The target is an HTH dtxR-type domain-containing protein from Bacillota, possibly just one domain of it.

Target sequence: MSESIEMYLETIQLLQERLGVVRSIDIANEMNFSKPTISQQIRRLKEKRLVTIDHEGHIHLTKDGESISTKILERHHVLTDFFIDLGIDPTIAEEDACRVEHYISDETFEALKTHIKTLKPSSR

Starting nanobody, numbered sequentially along the chain: QVQLVESGGGLVQPGGRLRLSCAASGFTSDNVGYQWYRQSPGTERELVAAINEGYGVIDYGDSVKGRFTISRDNAKTTVYLEMNSLKPEDTATYYCSAVESGTEYWGRGTQVTVSS

Here is the predicted structure of the unmutated complex.
Amino acid sequence: MSESIEMYLETIQLLQERLGVVRSIDIANEMNFSKPTISQQIRRLKEKRLVTIDHEGHIHLTKDGESISTKILERHHVLTDFFIDLGIDPTIAEEDACRVEHYISDETFEALKTHIKTLKPSSR
Amino acid sequence: QVQLVESGGGLVQPGGRLRLSCAASGFTSDNVGYQWYRQSPGTERELVAAINEGYGVIDYGDSVKGRFTISRDNAKTTVYLEMNSLKPEDTATYYCSAVESGTEYWGRGTQVTVSS
């Protein structure tokens, strides 16, 4: 899966949570791309059956699209928290998590998650 | 005031290479999406490449993937398009586009001609 596709799906999921409905203009505004660029990317996502567009023009994640975005958001959360626990500034930790979350394998991420559990993170 | 000025276009032989530059000035934030589009007469504009480093996004059109590279000089807000293995079908006017806070800006374009 292309890392750019993952970022679009993640963005759509976050916009759904924030706005309730997602249109292509919402994605364009969030990612600072032109409408033609977003239209082309949404068409690619639809061809891959990762999104649908309803009769009102609202964009919805399919089950496959949601599965991908949920996985990436879990990575984002886990990696960000881990970096903060290492003493990294929260803004830097989130940025670095974003850089990592799209490029590591499932195997590596699961191993990291298991290792983090052995470190007994603070309850506070 | 925002300005986008393309340069680096020209005539090149098939298999050749060019580097286009888009000098971008007047933006007030680091969250700017940049795009290269191209258009041949009688056709619609085609996305060539897009970059927004704030979102970790770099995208390419299918016809140029693997041959073209978009990049940005963060210190000077210049956007580059490295074009390798050029083909006659790459002949077009290339436009730089940028978006900041929902406002879309376009350059005037630079001509690329790939011909023997």

Every structure and every effect on binding described here comes from computation, not experiment.

The first trial substitutes G to L at position 102 and E to R at 104, and predicted engagement of the target falls sharply. These CDR3 residues originally only graze the target, G102 at N29 and N32, and E104 at S34. The variant cannot be placed reliably, so contacts do not explain the loss, and the starting design remains the baseline.

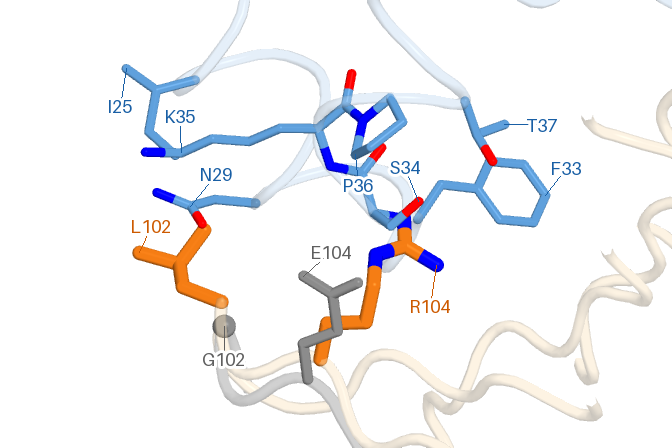
G to L at 102 and E to R at 104, overlaid on the earlier pose near target N29 and S34, with old side chains gray, new ones orange and target residues blue. The close-ups each come from a single predicted structure, whose polar contacts are dashed; the discussion ignores those that don't recur across predictions.

With V to I at position 57 and D to G at 59, predicted binding comes out weaker than the baseline's. In CDR2, V57 sits against target M7, Y8 and F33, while D59 hydrogen-bonds to Y8 and touches Q41. The new pose is uncertain, but glycine cannot supply that side-chain bond, and isoleucine may crowd a snug site.

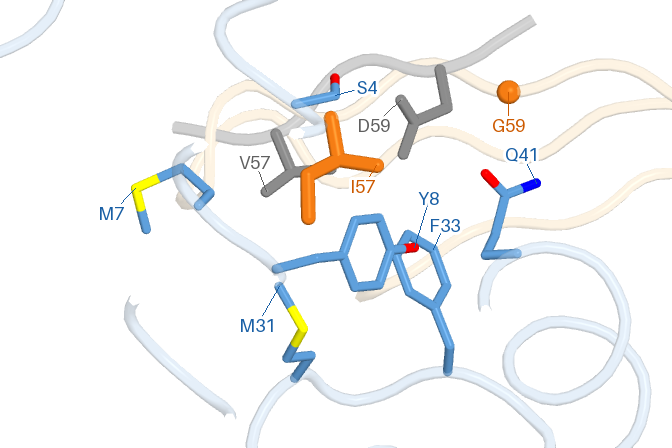
V to I at 57 and D to G at 59, near target M7, Y8, F33 and Q41.

A variant combining N to Y at position 31, G to T at 33, I to H at 58 and V to Q at 99 is expected to finish behind the baseline. Binder N31 and G33 normally hydrogen-bond to target N32, the I58 backbone bonds to target S4, and V99 rests on target N32 and F33. With no dependable pose, the cost cannot be apportioned.

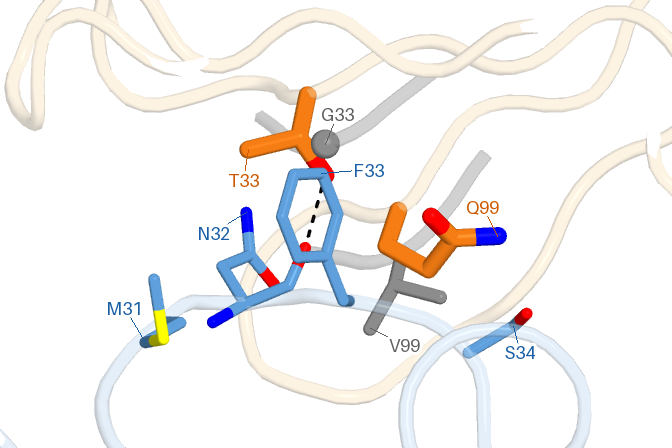
V to Q at 99 and G to T at 33, beside target N32 and F33.

Next come G to A at position 33 and I to L at 51, and the computed verdict is a loss. Alanine lies against target N32 and F33, but glycine's backbone bond to N32 disappears, as does the one from binder S101. Residue 51 skims target F33 either way. I suspect the added methyl disturbs the close approach to this target loop.

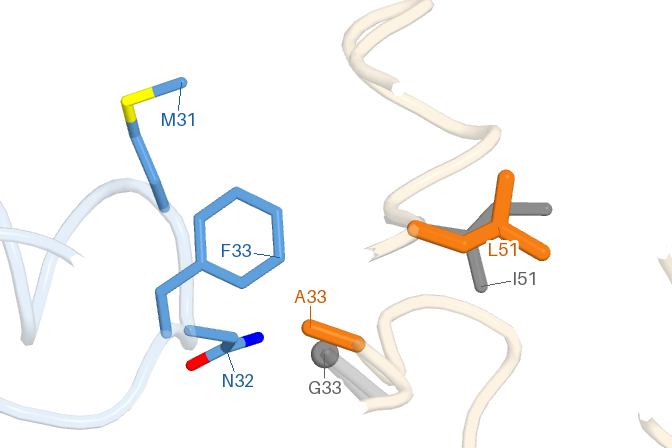
G to A at 33 and I to L at 51, beside target M31, N32 and F33.

The modeled complex suggests that Y to F at position 55, with G to R at 102, tightens binding. Phenylalanine keeps tyrosine's packing on target M7, E30 and M31 while giving up the hydrogen bond to the E30 backbone, so the ring seems to matter more than the hydroxyl. R102 now leans on target N29, although binder S101 loses its bond to N32. Either substitution could be responsible, and both enter the baseline.

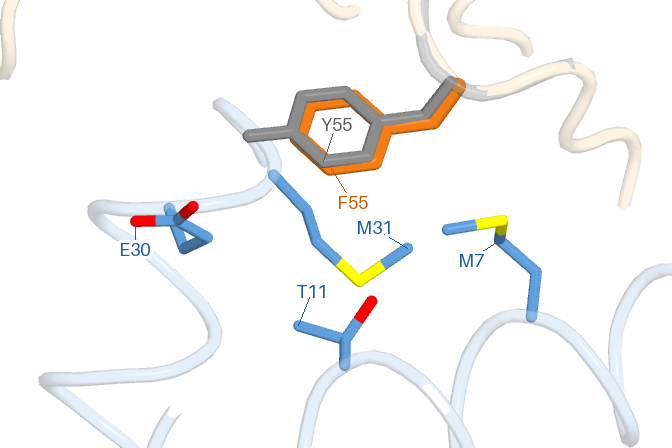
Y to F at 55, among target M7, T11, E30 and M31.

Putting Y to H at position 34 and V to I at 99 into the binder weakens predicted binding. Residue 34 hardly meets the target before or after, and isoleucine extends valine's contacts to target S34. Elsewhere, binder G33 and Y37 lose hydrogen bonds to the backbones of target N32 and T37, and binder L47 leaves target Q40. The fit may have shifted.

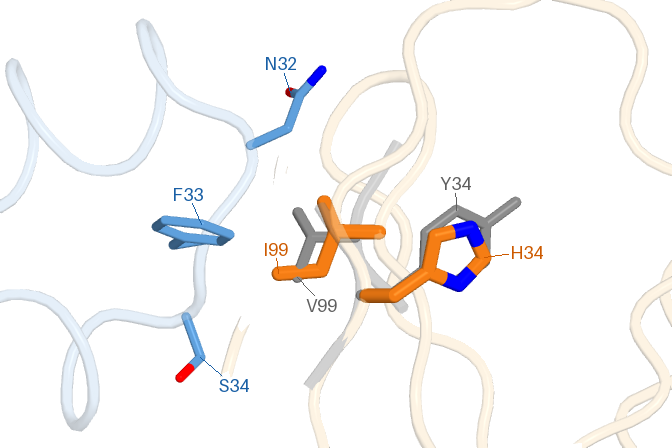
V to I at 99 and Y to H at 34, near target N32, F33 and S34.

For N to H at position 31 with G to N at 33, modeled engagement drops steeply. Both CDR1 residues that hydrogen-bond to target N32 are replaced, and no trustworthy pose emerges. Larger side chains plausibly obstruct that pairing.

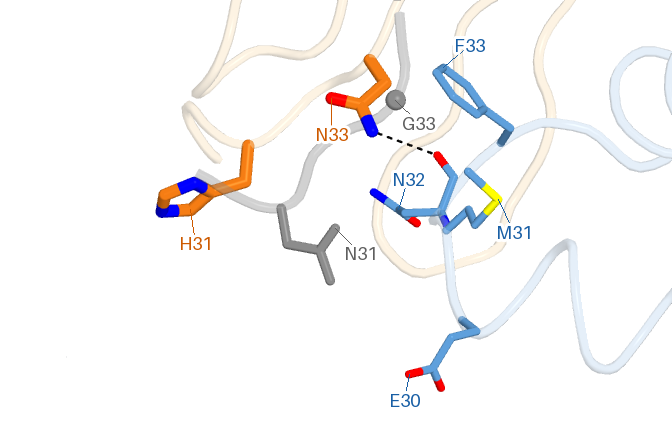
G to N at 33 and N to H at 31, beside target E30 through F33.

With Q to R at position 35, F to P at 55, D to T at 59 and E to L at 104, binding is predicted to be far weaker. Binder Q35 hydrogen-bonds to target S34 and T37, F55 covers M7 and M31, and D59 bonds to S4 and Y8, whereas E104 is marginal. The pose is unresolved, and three established contact points change at once, so none can be singled out.

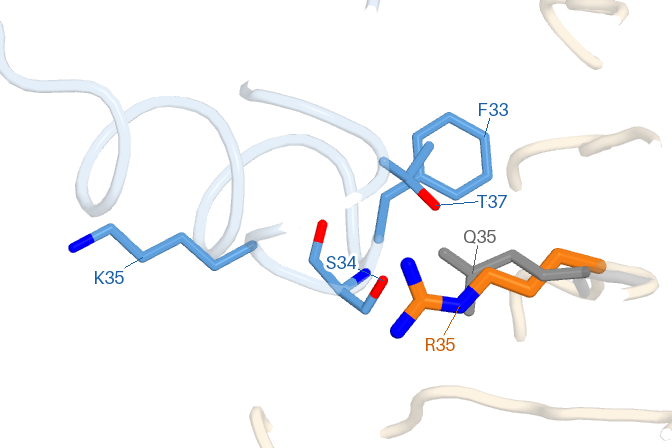
Q to R at 35, overlaid on the earlier pose by target F33, S34, K35 and T37.

A design carrying G to E at position 33 and N to I at 52 is expected to trail the baseline badly. Binder N52 bonds to the target M31 backbone and touches F33, and isoleucine has no polar group to repeat that bond. Glutamate again adds bulk opposite target N32. Both are only plausible causes, since the variant has no settled pose.

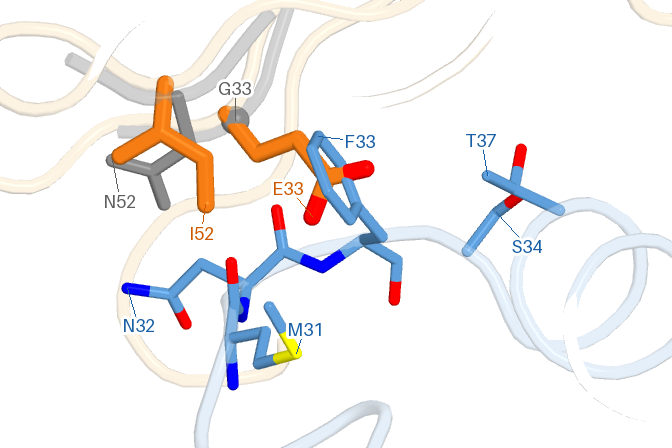
G to E at 33 and N to I at 52, overlaid on the earlier pose near target M31, N32 and F33.

For S to D at position 101 and R to W at 102, the computed verdict is a heavy loss. In the baseline, S101 just brushes target N32 and R102 rests on target N29. No reliable pose results, though the polar surface around N29 may suit flexible arginine better than tryptophan or the earlier leucine.

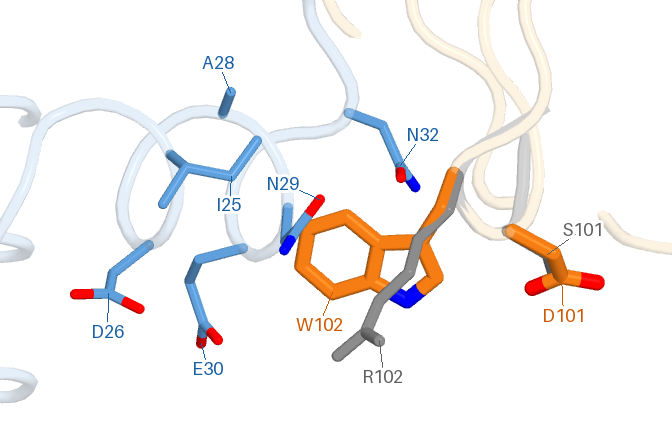
R to W at 102 and S to D at 101, overlaid on the earlier pose near target D26, N29 and N32.

Modeling suggests that G to R at position 33, with V to I at 99, greatly loosens binding. Both original residues meet target N32, and the variant's placement is uncertain. Isoleucine at 99 has already been compatible with a defined pose, so suspicion falls on arginine in place of glycine.

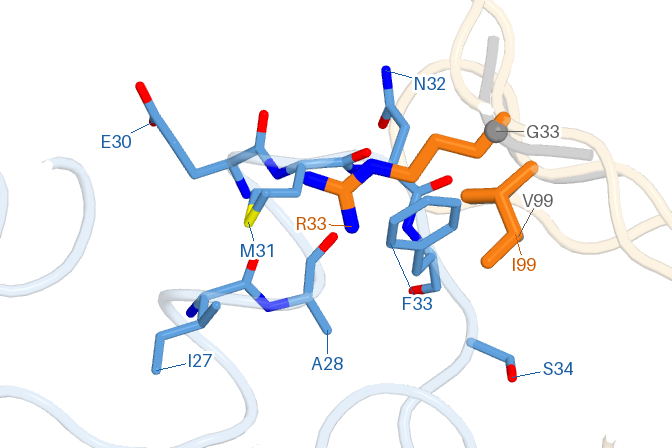
V to I at 99 and G to R at 33, overlaid on the earlier pose by target M31 through S34.

Introducing V to F at position 99 and S to K at 101 lowers predicted affinity. Phenylalanine retains contact with target N32 and F33 and reaches S34, while lysine, like serine, only grazes N32. These contacts do not account for the decline, and the baseline stands.

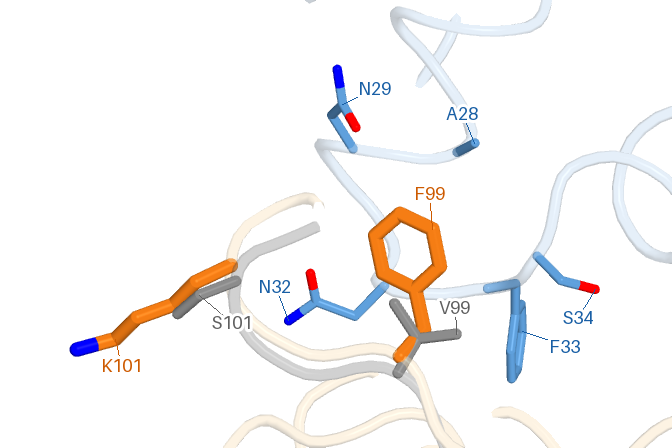
V to F at 99 and S to K at 101, near target N32, F33 and S34.

Under A to M at position 50, I to L at 51, F to T at 55 and G to L at 56, predicted engagement stays about the same. M50 reaches beyond target F33 to T37 and Q41, L51 remains peripheral, and L56 finds target C98 and R99. However, T55 gives up most of the ring's packing, and binder Y37 loses its bond to the target T37 backbone. Gains and losses may cancel, and nothing is carried forward.

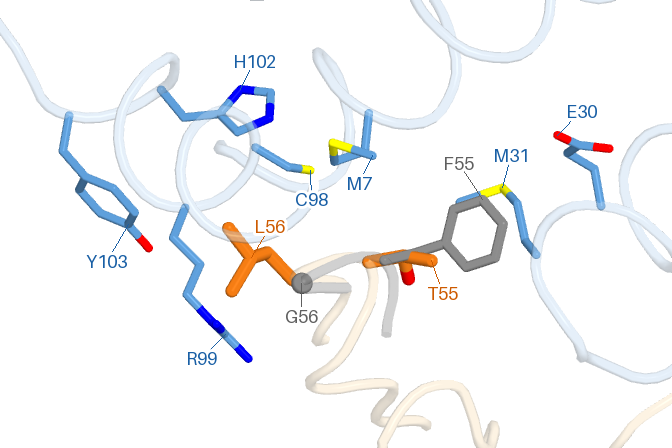
F to T at 55 and G to L at 56, near target M7, M31, C98 and R99.

With G to M at position 54, G to R at 56, V to I at 99 and S to D at 101, predicted binding comes out stronger. Where glycine scarcely reached target E3, R56 forms a salt bridge with it and lies along target C98 and R99, despite the latter's like charge. Binder I99 adds target S34, D101 remains marginal, and M54 makes no lasting contact. The binder Y60 backbone gains a bond to target Q40, while G33 and Y37 lose their bonds to target N32 and T37.

The salt bridge is an attractive explanation, but it is not isolated. All four substitutions join the baseline, including two previously seen in losing combinations.

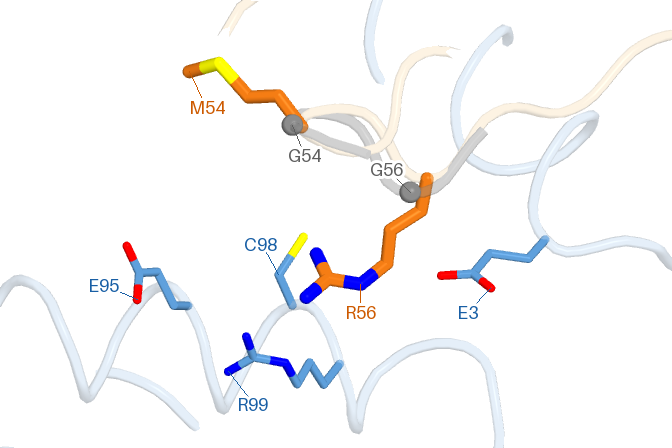
G to R at 56 and G to M at 54, with target E3, E95, C98 and R99.

A variant with D to S at position 30 and E to V at 53 is expected to finish ahead of the baseline. Neither position holds a steady target contact before or after, and the only addition is binder Q35 settling against target S34. Removing two negative charges might ease the approach to acidic groups such as target E30, but that is conjecture. Both substitutions are kept.

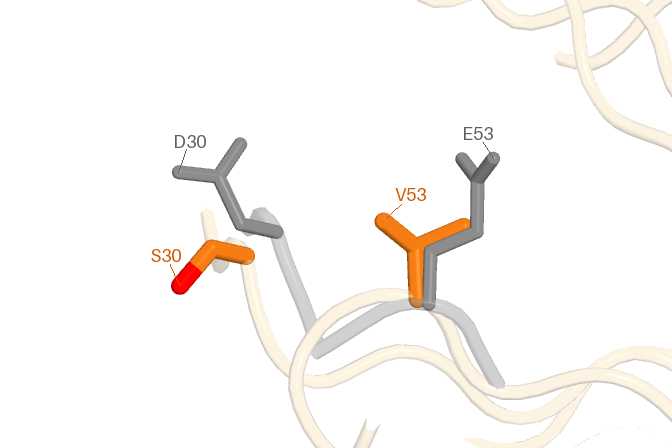
D to S at 30 and E to V at 53, with no target residue close enough to draw.

For I to A at position 58 and I to M at 99, the computed verdict is a loss. A58 keeps the backbone bond to target S4, and M99 meets the same target N32, F33 and S34, but binder Q35 loses its packing on S34. Isoleucine's branched shape may support the fit better at either position.

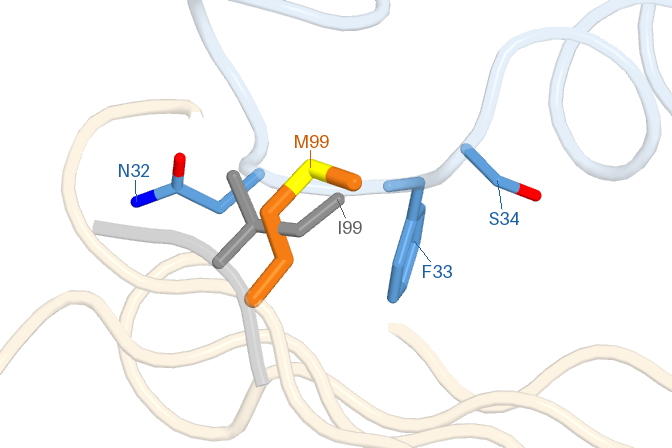
I to M at 99, against target N32, F33 and S34.

The best design is therefore the baseline that gained S30 and V53, also carrying M54, F55, R56, I99, D101 and R102. It has a confidently modeled interface and is predicted to bind far better than the start.

Final sequence: QVQLVESGGGLVQPGGRLRLSCAASGFTSSNVGYQWYRQSPGTERELVAAINVMFRVIDYGDSVKGRFTISRDNAKTTVYLEMNSLKPEDTATYYCSAIEDRTEYWGRGTQVTVSS

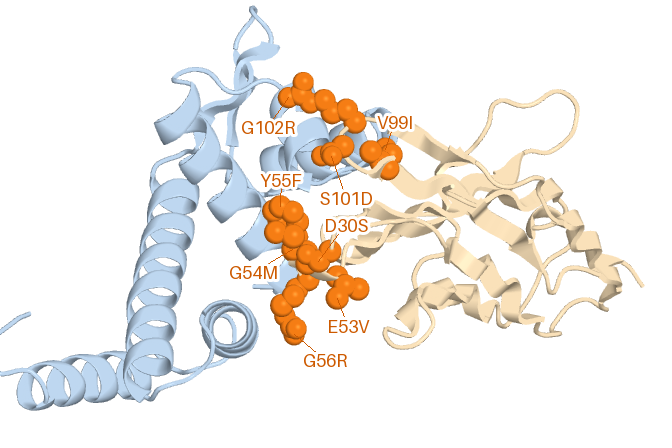
The final complex, with the target pale blue, the binder pale orange and side chains that differ from the start as orange spheres.

The predictions favor a binder that closely follows the target's N32–S34 loop, with polar N31, Q35, Y37 and N52 supplying hydrogen bonds on and around it, and a branched aliphatic residue at 99 against it. Beside target M7 and M31, they favor phenylalanine at binder position 55 and valine at 57. Long, basic side chains appear to suit position 56, facing target E3, and position 102, facing N29. Binder D59 bonding to target Q41, D62 pairing with R43 and R44, and the backbones of 58 and 60 complete the interface.

The clearest thing to avoid is a side chain at binder position 33, since every replacement of that glycine accompanies a predicted loss. Bulky hydrophobic residues at 102, removal of the polar groups around the target loop, and acids at 30 and 53 also look unfavorable. Every trial changes several residues, so these preferences remain inferences.